Scientist: The target is a pyridoxamine 5'-phosphate oxidase family protein from Micrococcaceae, possibly just one domain of it, and the binder is a nanobody.

Target: MSVEITDHMAKVLDEQLAFIATSSSDGAPNIGPKGSIGVLDDTALIYDETTGGQTLDNIQEGSQIVIAVVDRQWKNGYRFTGRAEILDAGDIFDQRVAARKARGKTPQICSVLIHLDDISTFRPV

Starting nanobody: QVQLQESGGGLVQAGDSLRLSCTTSGSTFSIYRMGWFRQAPGEEREFGASIISTGITNYADSVKGRFTISRDNAKNTVYLQMNSLKAEDTAVYYCAAAVVGVKIGDEGGFYWGQGTQVTVSS

This is the structural model for those sequences.
């Protein structure tokens, strides 16, 4: 079954803070907000890693990624599951560095491309 | 850097249609989410619509169903087709661009055009 990103999923990601969950190789969970998560194309999300903390460490150890986001009215939630590709050079990385610089922000450590394996929906409680 | 030039604004009657265009220069058009915002007199600028290079769109509830955003990647141009215009659609319309991931409310993350006036009379 192929992953399909709907217009509403893109809208919610464009508007709301999303949270990214990873785990260490020992299974320790980690979750944090990422303010730059967006839809790159039909099957992928992307974000900028700026802090280099536990999320990046877990990704470098091969963690699966789960992203959760909820719409403003708390009627719909989406869970995106995927695997990471770290971008630390090349066109996409360089252009995101330039966009951050134009906003007065330091370069990201890397950009993380998330190749989606599954999307599920839920109703927030 | 990305530079944006809007066109197509003007004075129209309620119920009319109008098509705005925005051309881009500088950076590669296909890597940006393109969009339209508007600002009515005395109000804060508000999001209208956006589109990424693959055609996924996002519409504000206030314009969904009446406005259609589209893009022509070969011409580096984004369009806003506005149908069934109402007096409350009177505003300056701004073309905007940001790399994907910049939130709609983070206006410092967007490149902005100079705006084009749309006035809808009764």
């Amino acid at each position: 079954m192929s992953v399909e990103i709907t217009d509403h999923m893109a809208k919610v990601l464009d508007e709301q803070l999303a949270f990214i969950a990873t785990s260490s190789s020992d299974g320790a969970p980690n979750i944090g907000p990422k303010g730059s998560i967006g839809v790159l194309d039909d099957t992928a999300l992307i974000y900028d890693e700026t802090t280099g903390g536990q999320t990046l460490d877990n990704i470098q150890e091969g963690s699966q990624i789960v992203i959760a986001v909820v719409d403003r009215q708390w009627k719909n939630g989406y869970r995106f599951t995927g695997r990471a590709e770290i971008l630390d050079a090349g066109d996409i990385f360089d252009q995101r560095v330039a966009a951050r610089k134009a906003r007065g922000k330091t370069p990201q450590i890397c950009s993380v491309l998330i190749h989606l394996d599954d999307i599920s929906t839920f109703r927030p409680v | 850097q990305v530079q944006l030039q809007e066109s197509g604004g003007g004075l129209v009657q309620a119920g009319d249609s109008l098509r705005l265009s925005c051309t881009t220069s500088g950076s590669t058009f296909s890597i940006y989410r393109m969009g339209w915002f508007r600002q009515a007199p005395g109000e804060e600028r508000e999001f209208g619509a956006s589109i990424i290079s693959t055609g996924i769109t996002n519409y504000a509830d206030s314009v969904k169903g009446r406005f259609t955003i589209s893009r022509d990647n070969a011409k580096n141009t984004v369009y806003l087709q506005m149908n069934s215009l109402k007096a409350e659609d009177t505003a300056v319309y701004y073309c905007a661009a940001a790399v994907v991931g910049v939130k709609i409310g983070d206006e410092g993350g967007f490149y902005w055009g100079q705006g084009t006036q749309v006035t809808v009379s009764s």

What is the site like?

Colleague: It spans the target's helix around D14, the stretch from G35 to D42, and a helical face from D91 to R103, mixing charged and hydrophobic side chains. Numbering is sequential along each chain, without an antibody scheme. All structures and outcomes here are a model's predictions, plausible but unconfirmed by experiment.

Scientist: What happens with N to E at position 58, V to L at 99 and I to R at 104?

Colleague: Predicted affinity decreases sharply, and no reliable pose emerges. In the starting binder, N58 and the backbone of I104 hydrogen-bond to target D14, while V99 rests on target A99. Glutamate might repel D14, but the mutations can't be judged separately.

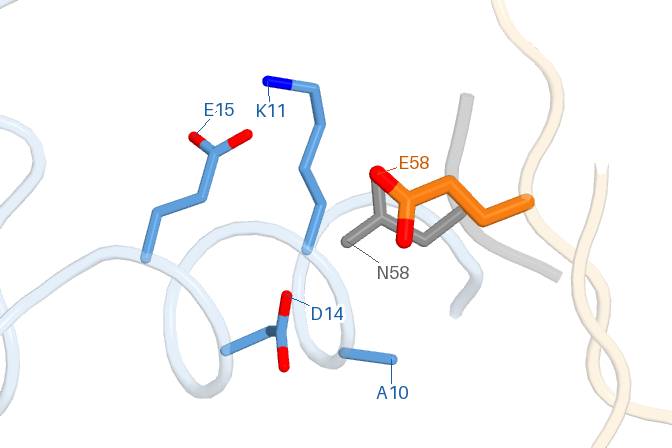
N to E at position 58 near target K11 and D14, with the old side chain gray, the new one orange and target residues blue. In every panel, a dashed line is a polar contact in that particular model; some don't hold up in repeat predictions, and the text doesn't count them.

Scientist: And V to L at position 99 alone?

Colleague: It is predicted to bind far worse, with no dependable pose. Leucine may fit poorly against target A99 in this background.

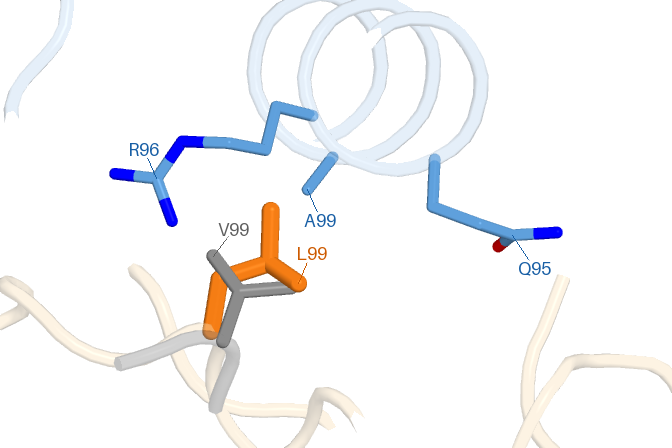
V to L at position 99, near target Q95, R96 and A99.

Scientist: What about V to A at position 100?

Colleague: Predicted binding is essentially unchanged, so the starting design remains the current lead. Alanine gives up packing on target V39 and L40 but keeps the backbone hydrogen bond to R96, suggesting that valine's extra bulk is dispensable.

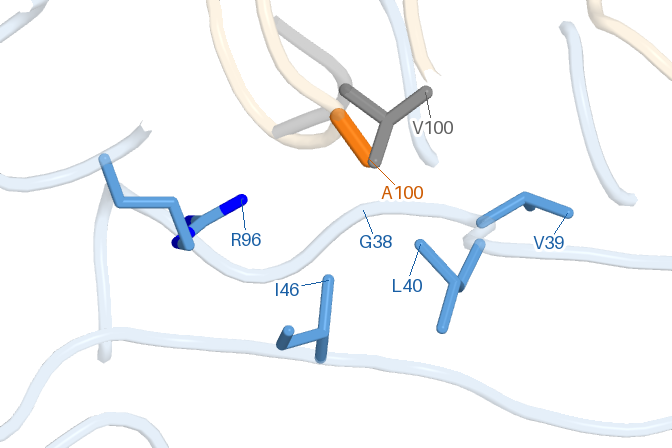
V to A at position 100, near target V39, L40 and R96.

Scientist: Take S to K at position 50, V to D at 102 and D to R at 106.

Colleague: That mutant underperforms badly in silico, and its placement is uncertain. Binder S50 and V102 only graze the target, but D106 forms a salt bridge with target R103. Arginine there would bring like charges together, one possible cause.

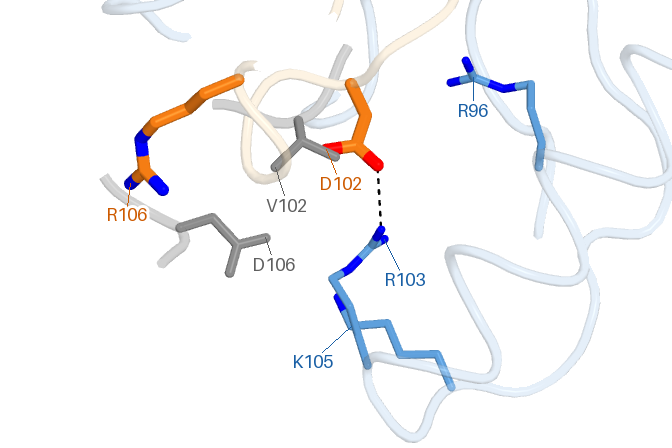
V to D at position 102 and D to R at 106, near target R96, R103 and K105.

Scientist: How about S to A at position 27 with V to A at 100?

Colleague: Predicted affinity increases, making this the current lead. Binder A27 now brushes target Q95, and A100 packs against G38. In CDR1, T28 and Y32 gain hydrogen bonds to target D91 and Q95, respectively. Since A100 alone is neutral, A27 probably helps that loop settle, perhaps together with A100.

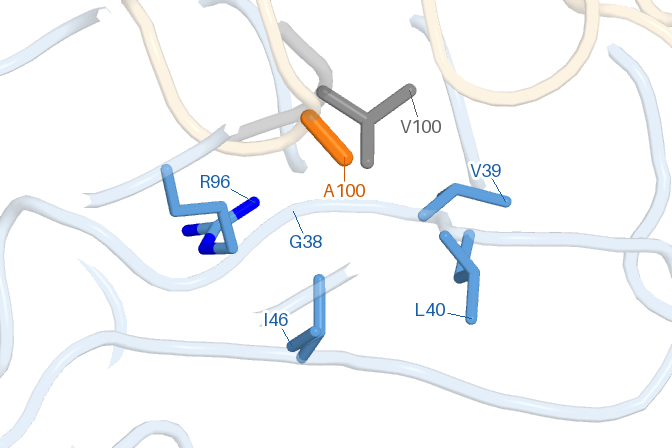
V to A at position 100, near target G38, V39 and R96.

Scientist: What of Y to V at position 32, Y to S at 59 and G to A at 101?

Colleague: Predicted binding is greatly reduced, with no trustworthy pose. Valine can't make binder Y32's side-chain hydrogen bond to target Q95. Binder Y59 only skims target K11, while G101 lies beside target G35 to G38, where a methyl group might be awkward.

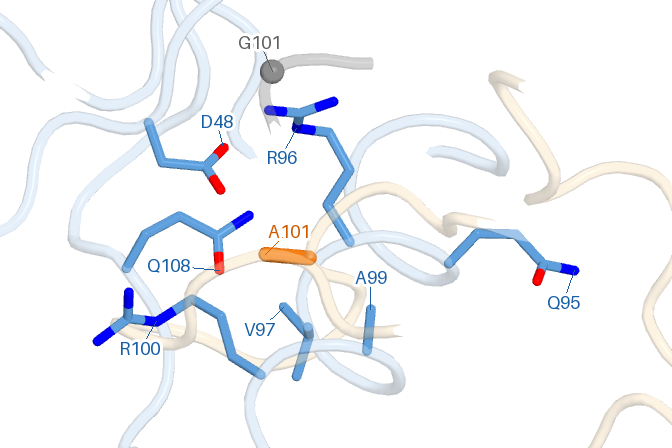
G to A at position 101, overlaid on the earlier pose, with target residues including Q95, R96 and A99.

Scientist: Suppose we change G to Y at position 108.

Colleague: It is predicted to bind much worse and finds no convincing pose. The CDR3 glycine lightly touches target R103. A large ring may crowd that area or restrict the loop's shape.

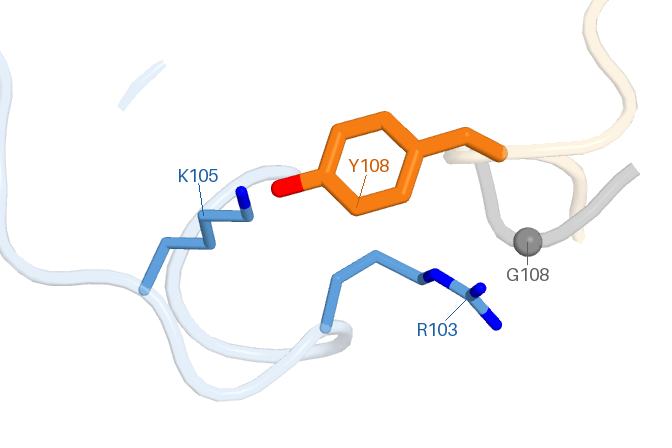
G to Y at position 108, near target R103 and K105.

Scientist: And T to N at position 54, A to Q at 100 and D to Q at 106?

Colleague: Predicted affinity decreases steeply, leaving the pose unresolved. In the current lead, T54 hydrogen-bonds to target D42 and A100 sits against G38. Glutamine may be too long at 100, and at 106 it cannot form the salt bridge to target R103.

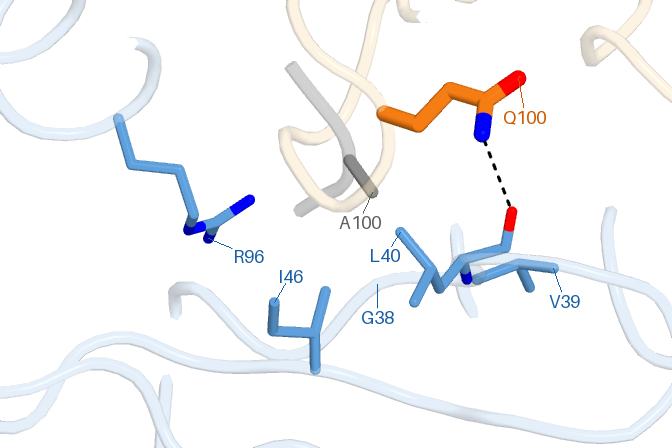
A to Q at position 100, near target G38, V39 and R96.

Scientist: What about V to L at position 99, A to V at 100 and E to P at 107?

Colleague: This underperforms heavily in silico, without a credible pose. Binder V99 packs on target R96 and A99, whereas E107 has no stable contact. Valine at 100 is tolerated in the starting design, so leucine or a proline-stiffened loop seems the likelier cause.

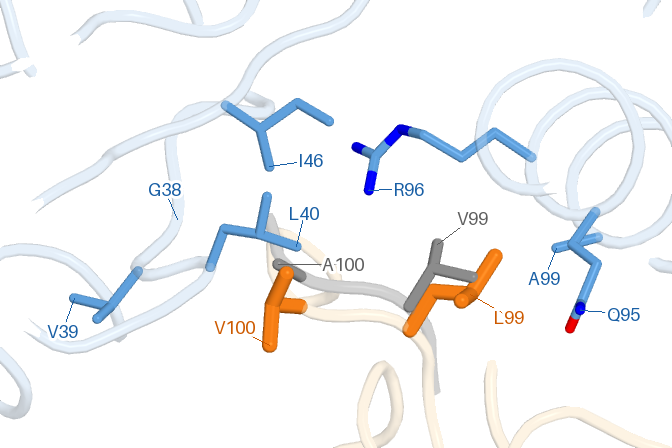
A to V at position 100 and V to L at 99, near target G38, R96 and A99.

Scientist: Consider I to E at position 52 with V to S at 99.

Colleague: Predicted binding is strongly reduced, and no pose is reliable. Binder I52 lies against target V39, and V99 against R96 and A99. Both mutations put polar groups where hydrocarbon packs, which probably suits neither patch.

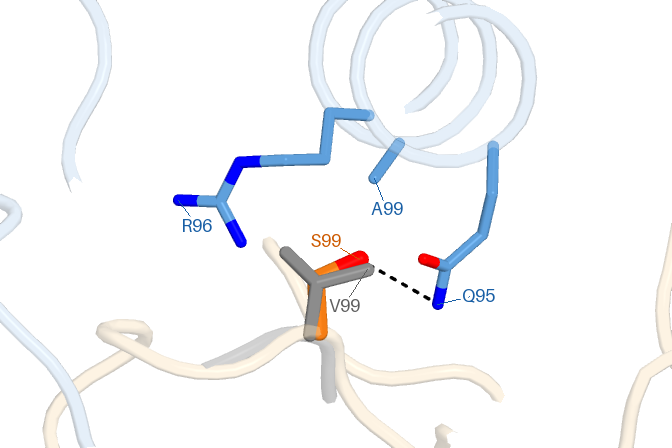
V to S at position 99, near target Q95, R96 and A99.

Scientist: How does T to N at position 54 fare with D to P at 106?

Colleague: It is predicted to bind far worse. Binder N54 still packs on target D41 and D42 but lacks threonine's hydrogen bond, and P106 loses the salt bridge to target R103. Binder T57 also loses its backbone bond to target D7. New contacts, including binder S53 to target L40, apparently don't compensate.

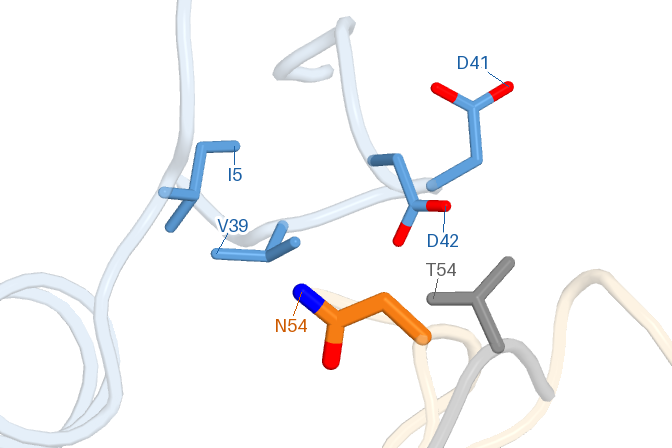
T to N at position 54, near target D41 and D42.

Scientist: And N to Y at position 58?

Colleague: Predicted affinity increases greatly, and this becomes the current lead. Asparagine packs on target K11 and hydrogen-bonds to D14; tyrosine packs on both and hydrogen-bonds to the backbone of A10. Its ring probably covers more of the helix while still offering a polar tip. CDR2 contacts shift too: binder S53 bonds to target L40's backbone, while T54 and T57 lose their bonds to target D42 and D7.

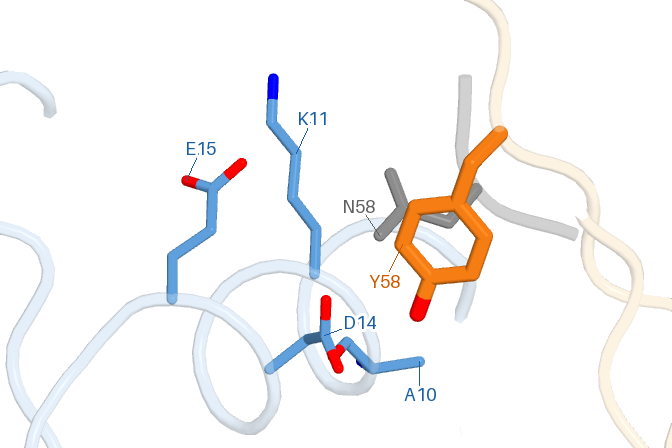
N to Y at position 58, near target A10, K11 and D14.

Scientist: What about T to S at position 28, I to L at 104 and G to L at 108?

Colleague: Predicted binding is much reduced. Binder S28 loses threonine's hydrogen bonds to target D91 and Q95, while L104 grazes D14 as isoleucine does. Binder L108 gains packing on target R103 and K105, but I31 and I52 lose hydrophobic contacts. Bulk at 108 may displace the binder, though it isn't isolated here.

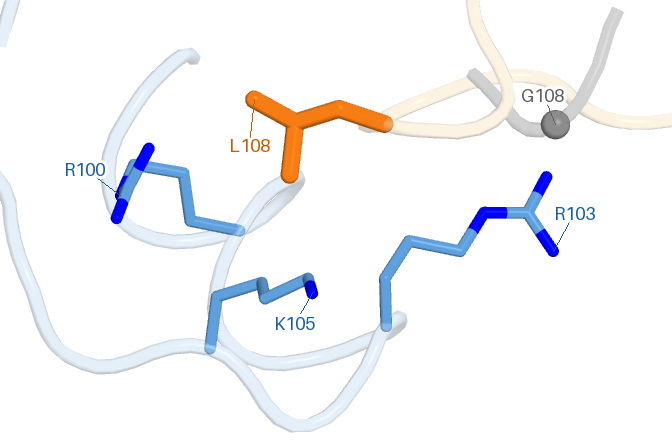
G to L at position 108, with the old binder overlaid on the new pose, near target R100, R103 and K105.

Scientist: Take T to D at position 54, A to L at 100 and V to D at 102.

Colleague: That is predicted to bind much worse, with no settled pose. Binder T54 rests on target D41 and D42, and V102 brushes D14, so both new aspartates could meet like charges. Leucine may also overfill the space beside target G38.

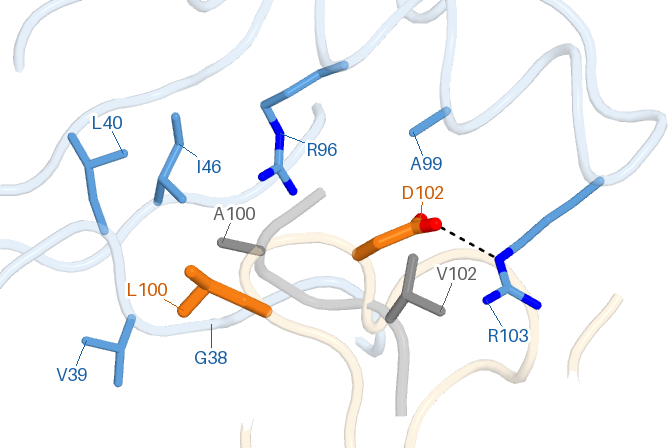
A to L at position 100 and V to D at 102, near target G38, R96 and R103.

Scientist: What of T to I at position 28, I to R at 52 and S to T at 53?

Colleague: The mutant underperforms markedly in silico. Binder I28 packs on target D91 and Q95 without threonine's hydrogen bonds, while T53 keeps serine's bond to L40. Binder R52 trades packing on target V39 for contact with A10 and a salt bridge to D14, and Y58 loses its bond to A10. The new charge pair seemingly doesn't repay these losses.

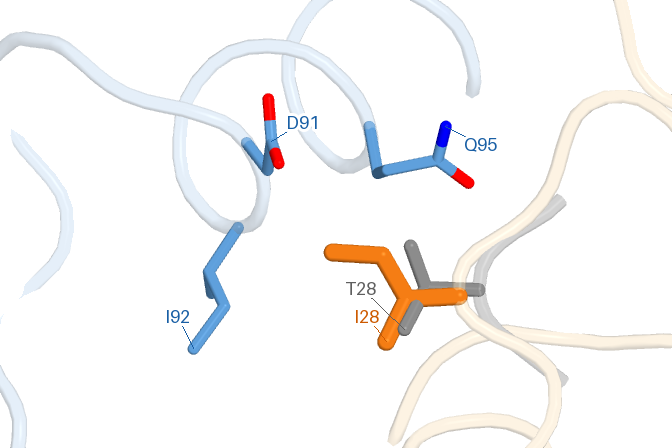
T to I at position 28, near target D91, I92 and Q95.

Scientist: And G to S at position 55, V to L at 99 and E to R at 107?

Colleague: Predicted binding is improved, so this is now the current lead. Binder S55 gains light contact with target D7 and D42, and S53 switches its hydrogen bond from L40 to D42. Binder L99 packs on target R96 but leaves A99, and R107, like the glutamate, has no lasting contact. The contacts don't explain why leucine is tolerated now; its effect appears to depend on the surrounding sequence.

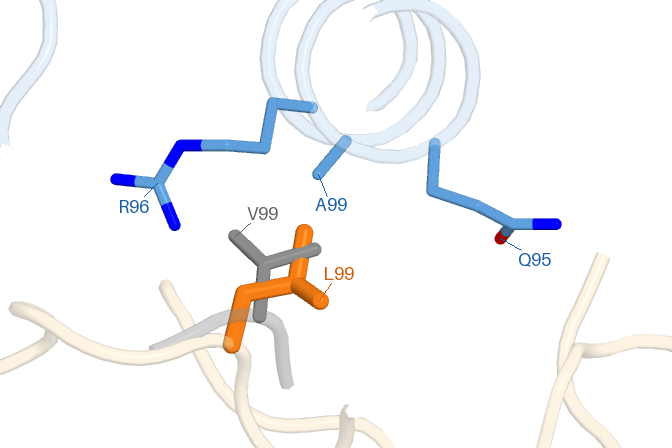
V to L at position 99, near target Q95, R96 and A99.

Scientist: How about S to A at position 53, T to V at 57 and Y to L at 59?

Colleague: Predicted affinity decreases. Binder A53 packs on target D41 but loses the hydrogen bond to D42. Binder V57 keeps the backbone bond to target D7, and L59 drops a faint contact with K11. Binder Y58 also moves its hydrogen bond from target D14 to E15. The lost bonds may account for the decline.

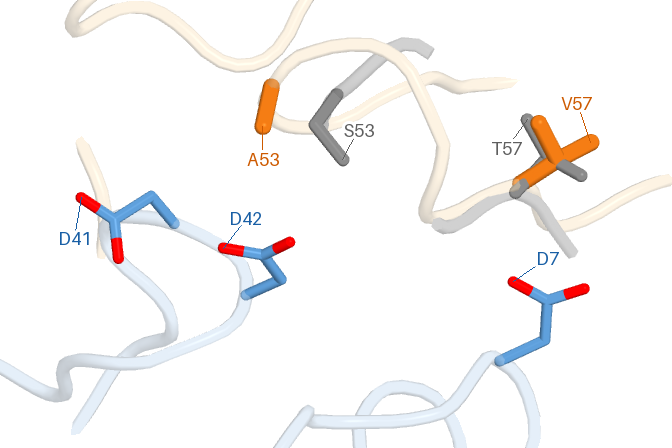
S to A at position 53 and T to V at 57, near target D7, D41 and D42.

Scientist: Which design is best overall?

Colleague: The one carrying A27, S55, Y58, L99, A100 and R107. It is predicted to bind far better than the start, with a confidently modelled interface.

Final nanobody: QVQLQESGGGLVQAGDSLRLSCTTSGATFSIYRMGWFRQAPGEEREFGASIISTSITYYADSVKGRFTISRDNAKNTVYLQMNSLKAEDTAVYYCAAALAGVKIGDRGGFYWGQGTQVTVSS

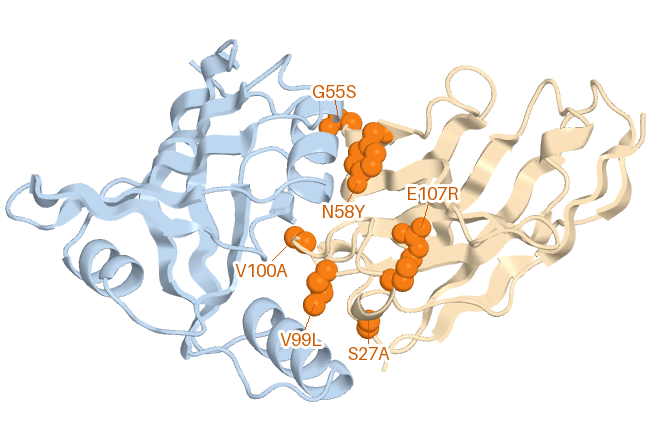
The final complex, with the target pale blue, the binder pale orange and side chains differing from the start as orange spheres.

Scientist: So what does this target want from a binder?

Colleague: The predictions favor surrounding target D14 with binder R33's salt bridge, K103's packing, I104's backbone bond and, most clearly, tyrosine at 58. They favor hydrogen-bonding side chains at binder 28, 32 and 53, facing target D91, Q95 and D42, and aspartate at 106 facing target R103. Hydrophobic residues suit binder 31, 52 and 56, against target I92, V39 and I5. Position 99 takes valine or, depending on context, leucine, and a small residue suffices at 100, whose backbone bonds to target R96.

They disfavor bulk at binder 108. More tentatively, since those mutations come in groups, they argue against long side chains at 100, charge at 52, acids beside the target's aspartates and losing the salt bridge at 106.